The target was a metalloregulator ArsR/SmtB family transcription factor from Tissierellales.

Target sequence: MIEKDNIKTFKALSDNNRIKILYLLKEEKSTFKNIESNLELTQPTISHHIKILKEAGLIVEEKQGKYKCYSINKLQVELVGEYIQSLSK

Starting nanobody, numbered sequentially along the chain: QVQLVESGGGSVQAGGSLRLSCAASGVTGELKAMGWFRQAPGKQREFVAAIIVGDGSTYYADSVKGRFTITRDNAKNTMYLQMDSLKPEDTAVYYCNAVVQLDDVNHGLYWGQGTQVTVSS

In silico complex, binder last:
């Protein structure tokens, strides 16, 4: 969902592991396996975090062959950033 | 299949104007937003401007506010970036981006191929 003041988006950002996932995706899209190898978490826990990030519109999932890849929705991130910055005006 | 095609890039002297277009075709879900990013040689891709389809709200990077205007044609899935008072630091490849809601949970992200804008002093 593209909304800069969506409470779901702010709740999604309120977790250290989800921030780590976003950081891993900052430079390039990545597979579930690559995300898993960087977080030392169980597969169900990682799936839970990915679902929360997807529902917040912060990442998107796409199929590449038999694998699923994840990437940051940069427009959503920019809109959230704009909202936060506007609070200082 | 969603395709984004940019056009309108080119060369112009500082102080000049250009108008970029981005046409979206093959949209099978709900188009939620469109925007422009740019990348200068040796730099990271940066946000330029965005427009929200639902309410028409627009957003701009600080570096382009007052000089660039993003609009969208209500009858088409086409957006425009009017670039006025261009500066050499605006030189970059400009990329169109679109976000489509595919279902309640899933979105698609689509990028155009890019169009070169060169501003000479």
């Amino acid at each position: 969902m593209i909304e800069k003041d969506n409470i779901k988006t702010f709740k999604a950002l309120s977790d250290n592991n989800r921030i780590k996932i976003l950081y891993l995706l900052k430079e390039e899209k990545s597979t579930f396996k690559n995300i898993e190898s960087n977080l030392e978490l169980t597969q169900p826990t990682i799936s839970h975090h990915i679902k929360i990030l997807k529902e917040a519109g912060l990442i998107v999932e796409e199929k590449q062959g038999k694998y699923k890849c994840y990437s940051i929705n940069k427009l959503q991130v920019e809109l959230v950033g704009e909202y936060i910055q506007s609070l200082s005006k | 299949q969603v395709q984004l095609v940019e056009s309108g890039g080119g060369s112009v002297q500082a102080g000049g104007s250009l108008r970029l277009s981005c046409a979206a075709s093959g949209v099978t879900g709900e188009l939620k937003a469109m925007g422009w990013f740019r990348q200068a040689p040796g730099k990271q891709r940066e946000f330029v401007a965005a427009i929200i389809v639902g309410d028409g709200s627009t957003y701009y990077a600080d570096s382009v506010k007052g000089r660039f205007t993003i609009t969208r044609d209500n009858a088409k899935n086409t957006m425009y970036l009017q670039m006025d008072s261009l500066k050499p630091e605006d030189t970059a490849v400009y990329y169109c981006n679109a976000v489509v809601q595919l279902d309640d949970v899933n979105h698609g992200l689509y990028w155009g191929q890019g169009t070169q804008v060169t501003v000479s002093s």

All structures and binding outcomes here were computed, not measured.

The first trial put threonine in place of Met34 in the binder's CDR1 and asparagine in place of Val105 in CDR3. The predicted verdict was a greatly impaired binder. Met34 had only grazed target Leu75, and Val105 target Lys54 and Glu55. The variant had no reliable pose, and those marginal contacts did not explain the loss.

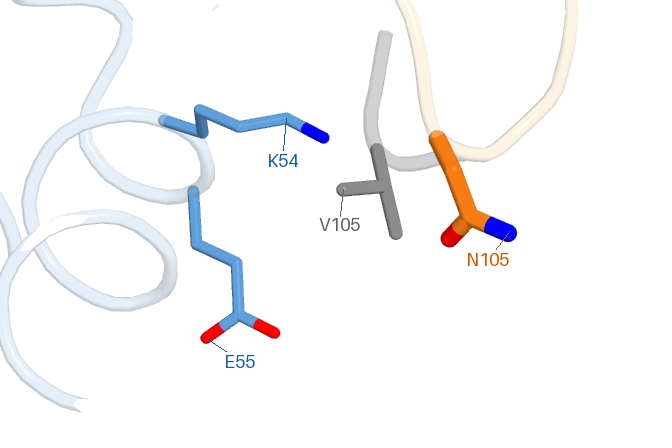
Asparagine in place of Val105, overlaid on the earlier pose near target Lys54 and Glu55, with the old side chain gray, the new orange and target residues blue. Here and below, any dashes link polar atoms that lie close in one sampled model; the description keeps to bonds found in a majority of the models.

With proline in place of Val99 and threonine in place of Val105, both in CDR3, predicted engagement faded. Val99 had rested against target Ile2 and Leu75. Proline may have constrained the loop, but the pose was uncertain and the mutations could not be separated.

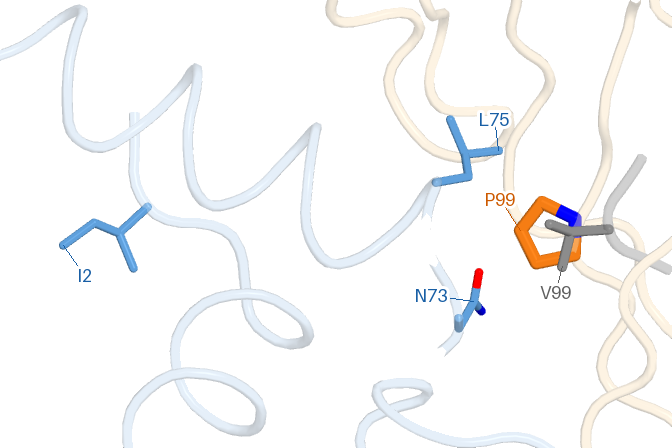
Proline in place of Val99, with target Ile2, Asn73 and Leu75.

Tyrosine in place of His107, in CDR3, was a large predicted regression from the incumbent, the best design so far. Histidine had hydrogen-bonded to the backbone of target Met1. The larger ring may have disturbed that arrangement in this background, though no dependable pose emerged.

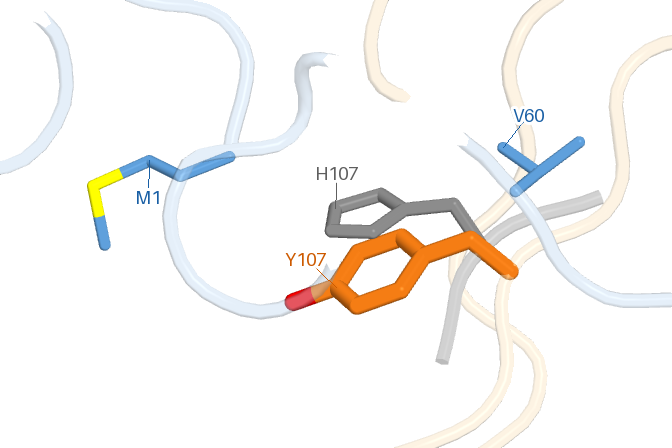
Tyrosine in place of His107, overlaid on the earlier pose near target Met1 and Val60.

For glutamine in place of Tyr59 in CDR2 and aspartate in place of Leu109 in CDR3, predicted binding decreased sharply. Tyr59 had lain against target Lys4, Leu79 and Glu82, and Leu109 against Val60 and Asn73. Both mutations removed nonpolar surface, and the variant could not be placed with confidence.

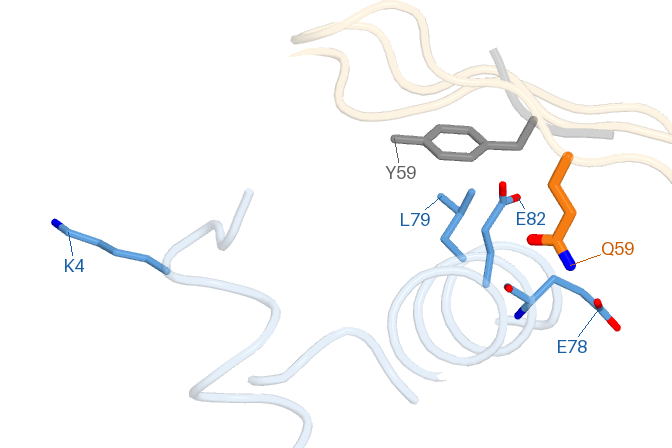
Glutamine in place of Tyr59, with target Lys4, Leu79 and Glu82.

Applied alone to the incumbent, asparagine in place of Leu109 strongly disfavored modeled binding. No trustworthy pose resulted. In this version of CDR3, a short amide apparently could not replace leucine's packing on target Val60 and Asn73.

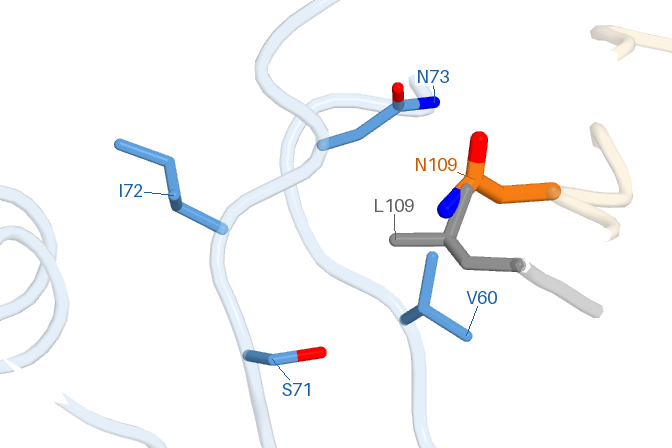
Asparagine in place of Leu109, with target Val60 and Asn73.

Asparagine in place of Gly35 in CDR1, with tyrosine in place of Asn97 in CDR3, gave a much poorer predicted binder. Asn97 had packed against target Leu75, which Gly35 just brushed. Enlarging both may have crowded that leucine, but no credible pose confirmed it.

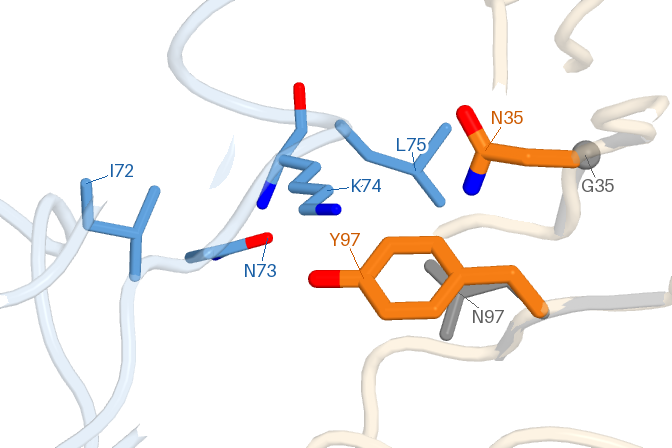
Tyrosine in place of Asn97 and asparagine in place of Gly35, overlaid on the earlier pose near target Lys74 and Leu75.

With tyrosine in place of Gly35 and methionine in place of Tyr59, predicted engagement weakened greatly. The pose was again unresolved. Added bulk near target Leu75, or loss of the ring against Leu79 and Glu82, could have been responsible.

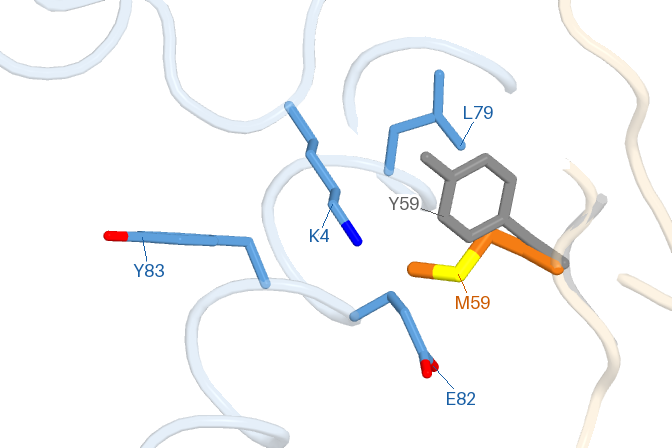
Methionine in place of Tyr59, overlaid on the earlier pose near target Lys4, Leu79 and Glu82.

Glutamate in place of Leu109 was a predicted improvement and became the incumbent. It gave up target Val60, packed on Asn73 and Lys74, and hydrogen-bonded to the backbone of Lys74 and Leu75. Its carboxylate probably reached backbone amides near the start of that helix, a favorable site for negative charge. Binder Val99 also gained contact with target Asn73, and His107 with Ile2 and, by a hydrogen bond, Glu3.

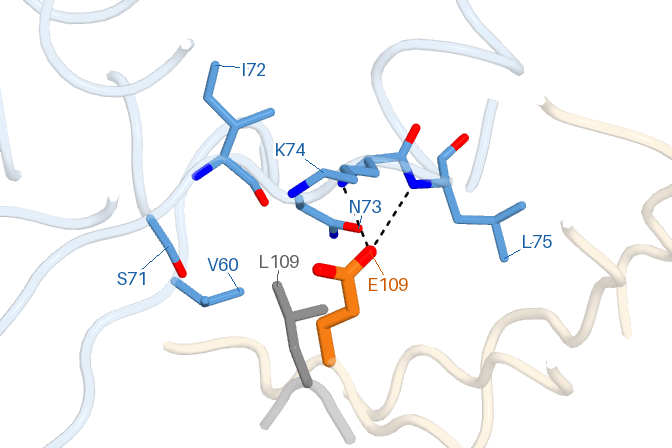
Glutamate in place of Leu109, with target Asn73, Lys74 and Leu75.

For serine in place of Val99 and tyrosine in place of His107, predicted binding increased, and both were carried forward. Valine had packed on target Asn73 and Leu75; serine hydrogen-bonded to Asn73 and touched Ile2. Tyrosine kept histidine's contacts with target Ile2, Gly57 and Glu3, but lost its bond to the Lys54 backbone. Since this tyrosine had fared badly alone, its effect seemed to depend on Ser99, Glu109 or both.

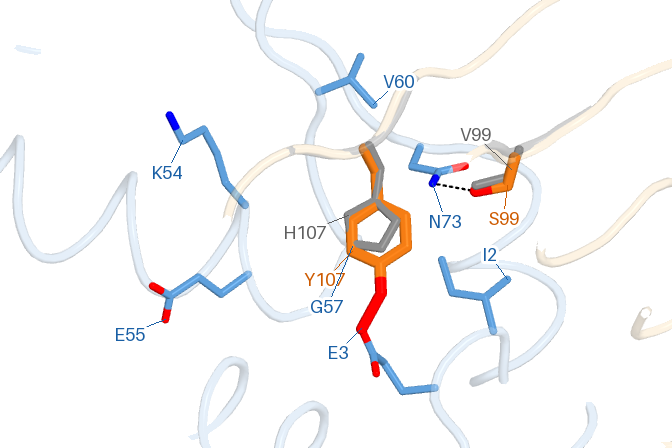
Tyrosine in place of His107 and serine in place of Val99, with target Ile2, Glu3, Gly57 and Asn73.

Methionine in place of Ala50, in CDR2, disfavored modeled binding. Alanine had skimmed target Leu75 and Leu79, whereas methionine packed on both and on Glu78. Binder Glu109 gained target Val60, but Lys32 lost Ile2 and Tyr107 lost its bond to Glu3. The added bulk may have shifted the binder at a net cost.

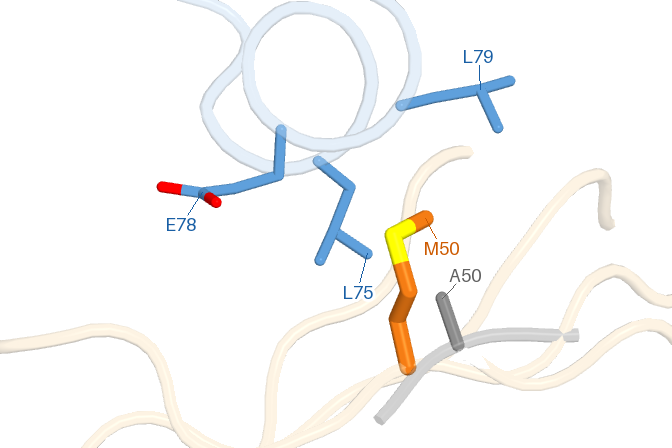
Methionine in place of Ala50, with target Leu75, Glu78 and Leu79.

Leucine in place of both Ser99 and Glu109 drew a predicted verdict of severe impairment. Leucine side chains could supply neither serine's hydrogen bond to target Asn73 nor glutamate's to the Lys74 backbone, which may explain why no convincing pose was found.

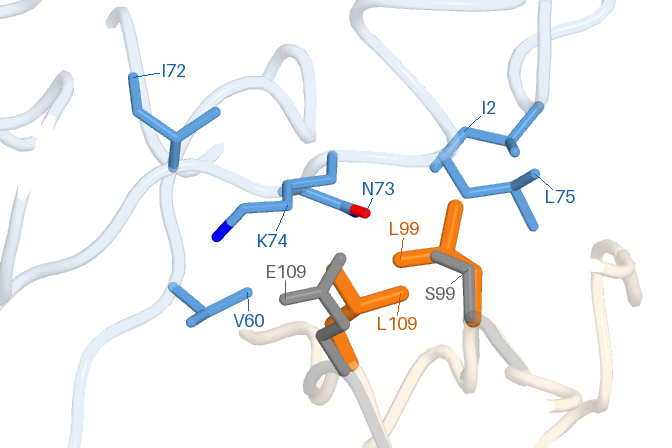
Leucine in place of Glu109 and Ser99, overlaid on the earlier pose near target Asn73, Lys74 and Leu75.

With serine in place of Val105 and asparagine in place of Glu109, predicted engagement intensified, making this the incumbent. Asn109 still packed on target Asn73 and hydrogen-bonded to it instead of the Lys74 backbone. Ser105 loosened valine's contact with target Lys54 and Glu55. Binder Lys32 gained a salt bridge to target Asp5 and Ala33 met Leu75, while Lys32, Ser99 and Tyr107 left Ile2. Asn109 had done poorly in the starting loop, so the changed neighbors probably mattered, though neither mutation could take sole credit.

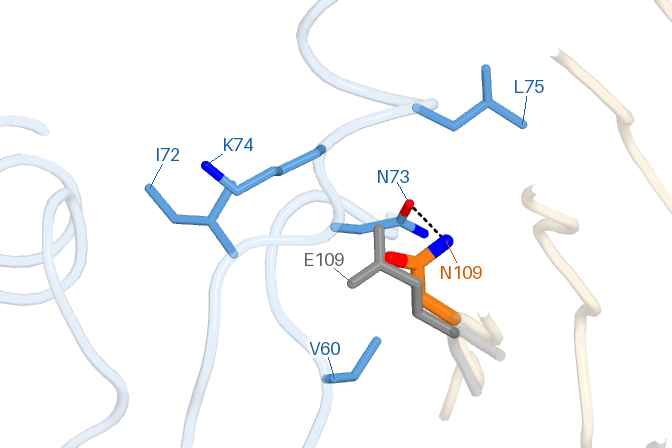
Asparagine in place of Glu109, with target Asn73, Lys74 and Leu75.

Threonine in place of Asn106, in CDR3, was a predicted step back from the incumbent. Asparagine had hydrogen-bonded to target Lys54. The shorter, branched threonine hardly reached it, suggesting that the bond was useful.

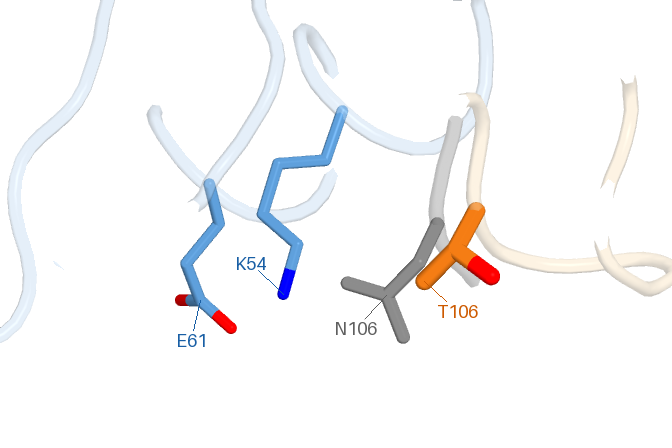
Threonine in place of Asn106, with target Lys54 and Glu61.

For glutamine in place of Ser99, predicted binding fell steeply. The longer side chain hydrogen-bonded to target Gln76 instead of Asn73, and binder Ala33 lost Leu75. Polarity alone was apparently insufficient; size and bonding partner seemed to matter too.

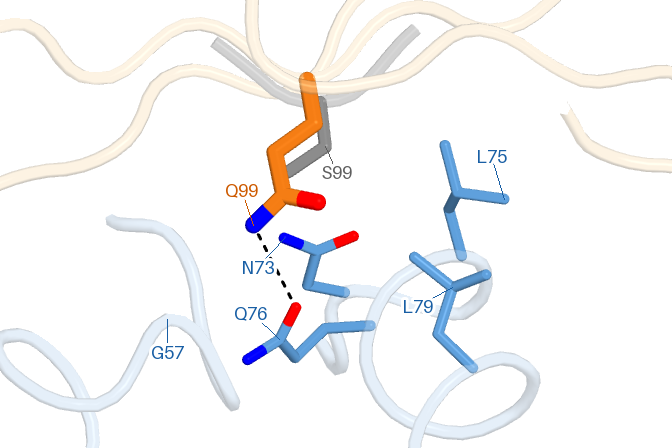
Glutamine in place of Ser99, with target Asn73, Leu75 and Gln76.

Leucine in place of Ser99 and lysine in place of Asn106 heavily disfavored modeled binding. The original side chains had hydrogen-bonded to target Asn73 and Lys54, respectively. The new lysine might also have been repelled by Lys54, but the pose was too uncertain to tell.

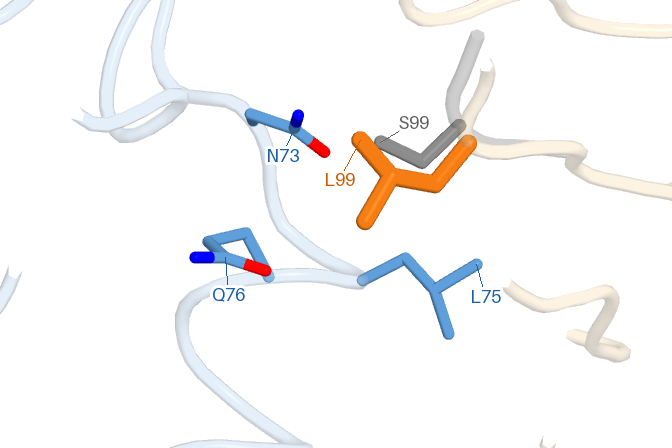
Leucine in place of Ser99, with target Asn73, Leu75 and Gln76.

Tryptophan in place of Tyr59 and arginine in place of Asn109 yielded a far weaker predicted binder. Tyrosine had fitted against target Leu79 and Glu82, and asparagine had bonded to Asn73. Either larger residue might have been too bulky, and no reliable pose distinguished them.

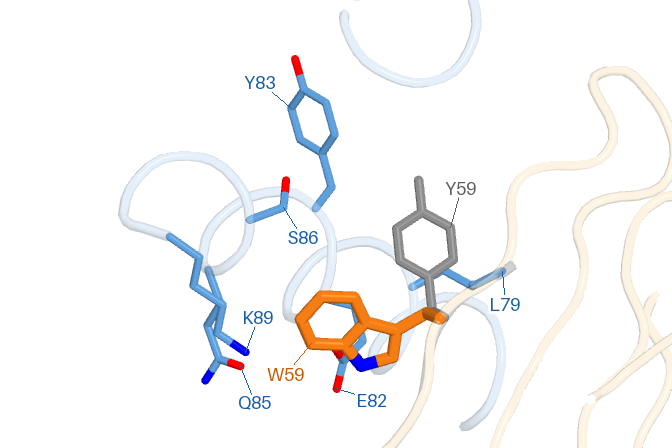
Tryptophan in place of Tyr59, overlaid on the earlier pose near target Leu79, Glu82 and Tyr83.

With glutamate in place of Tyr107, predicted engagement dropped markedly. The ring had covered target Gly57, whereas glutamate only brushed Gly57, Val60 and Asn73, and binder Ala33 lost Leu75. The backbone exposed at a glycine probably suited a flat ring better than a flexible, charged chain.

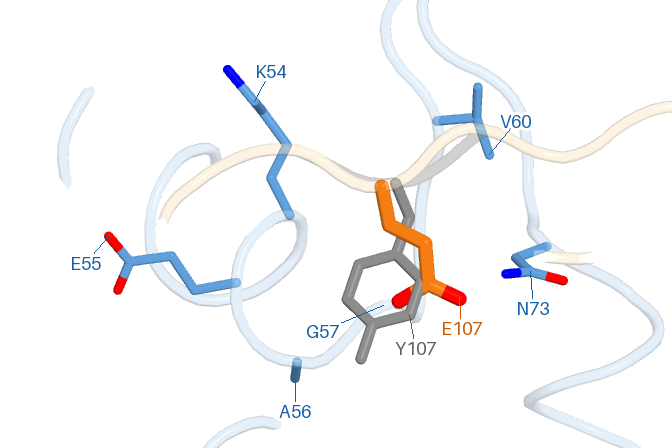
Glutamate in place of Tyr107, with target Gly57, Val60 and Asn73.

Tryptophan in place of Asn106 was a major predicted regression. It packed against target Lys54 without the hydrogen bond. As with threonine, contact alone did not seem to replace the amide's interaction.

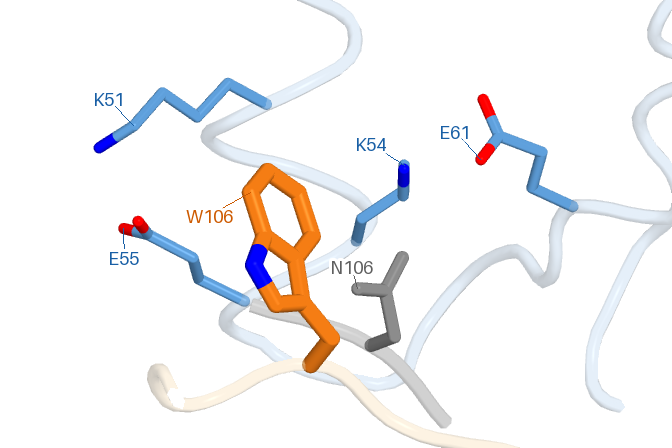
Tryptophan in place of Asn106, with target Lys54, Glu55 and Glu61.

The best design overall carried serine in place of Val99 and Val105, tyrosine in place of His107 and asparagine in place of Leu109, all in CDR3. It was predicted to bind far better than the start, with moderate confidence in the modeled interface.

Final sequence: QVQLVESGGGSVQAGGSLRLSCAASGVTGELKAMGWFRQAPGKQREFVAAIIVGDGSTYYADSVKGRFTITRDNAKNTMYLQMDSLKPEDTAVYYCNASVQLDDSNYGNYWGQGTQVTVSS

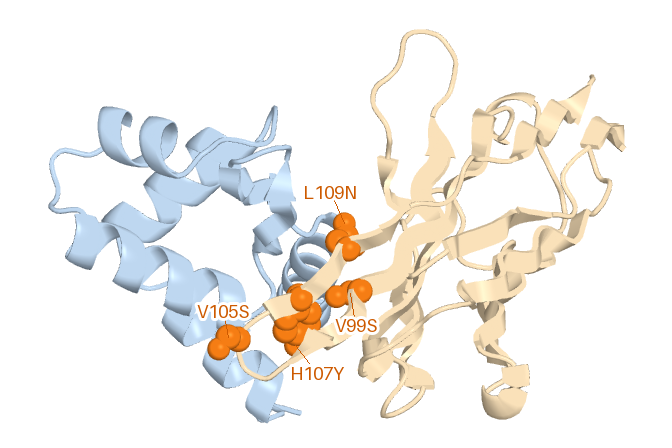
The whole final complex, with the target pale blue, the binder pale orange and side chains that differ from the start as orange spheres.

The predictions favored close packing along the target helix bearing Lys74, Leu75, Glu78, Leu79 and Glu82. The binder covered it with aromatic Phe37, Phe47, Tyr59 and Trp111, alongside Ala33, Ala50, Ile52 and Asn97. Every variant that enlarged binder positions 35, 50 or 97, or replaced Tyr59, did worse, although only position 50 was tested alone. Binder Lys32 and Asp62 formed salt bridges with target Asp5 and Lys89. Like charges remained untested, with binder Asp55 near target Glu3 and binder Lys65 near target Lys89.

In CDR3, the predictions favored compact polar side chains at 99 and 109 bonding to target Asn73, an amide at 106 for target Lys54, and an aromatic ring at 107 over target Gly57. They disfavored longer residues at 99, loss of the hydrogen bond at 106, and glutamate at 107. They also argued against transferring these choices singly, since Tyr107 and Asn109 each lowered predicted binding in the starting design and appeared in improved designs only alongside other CDR3 mutations.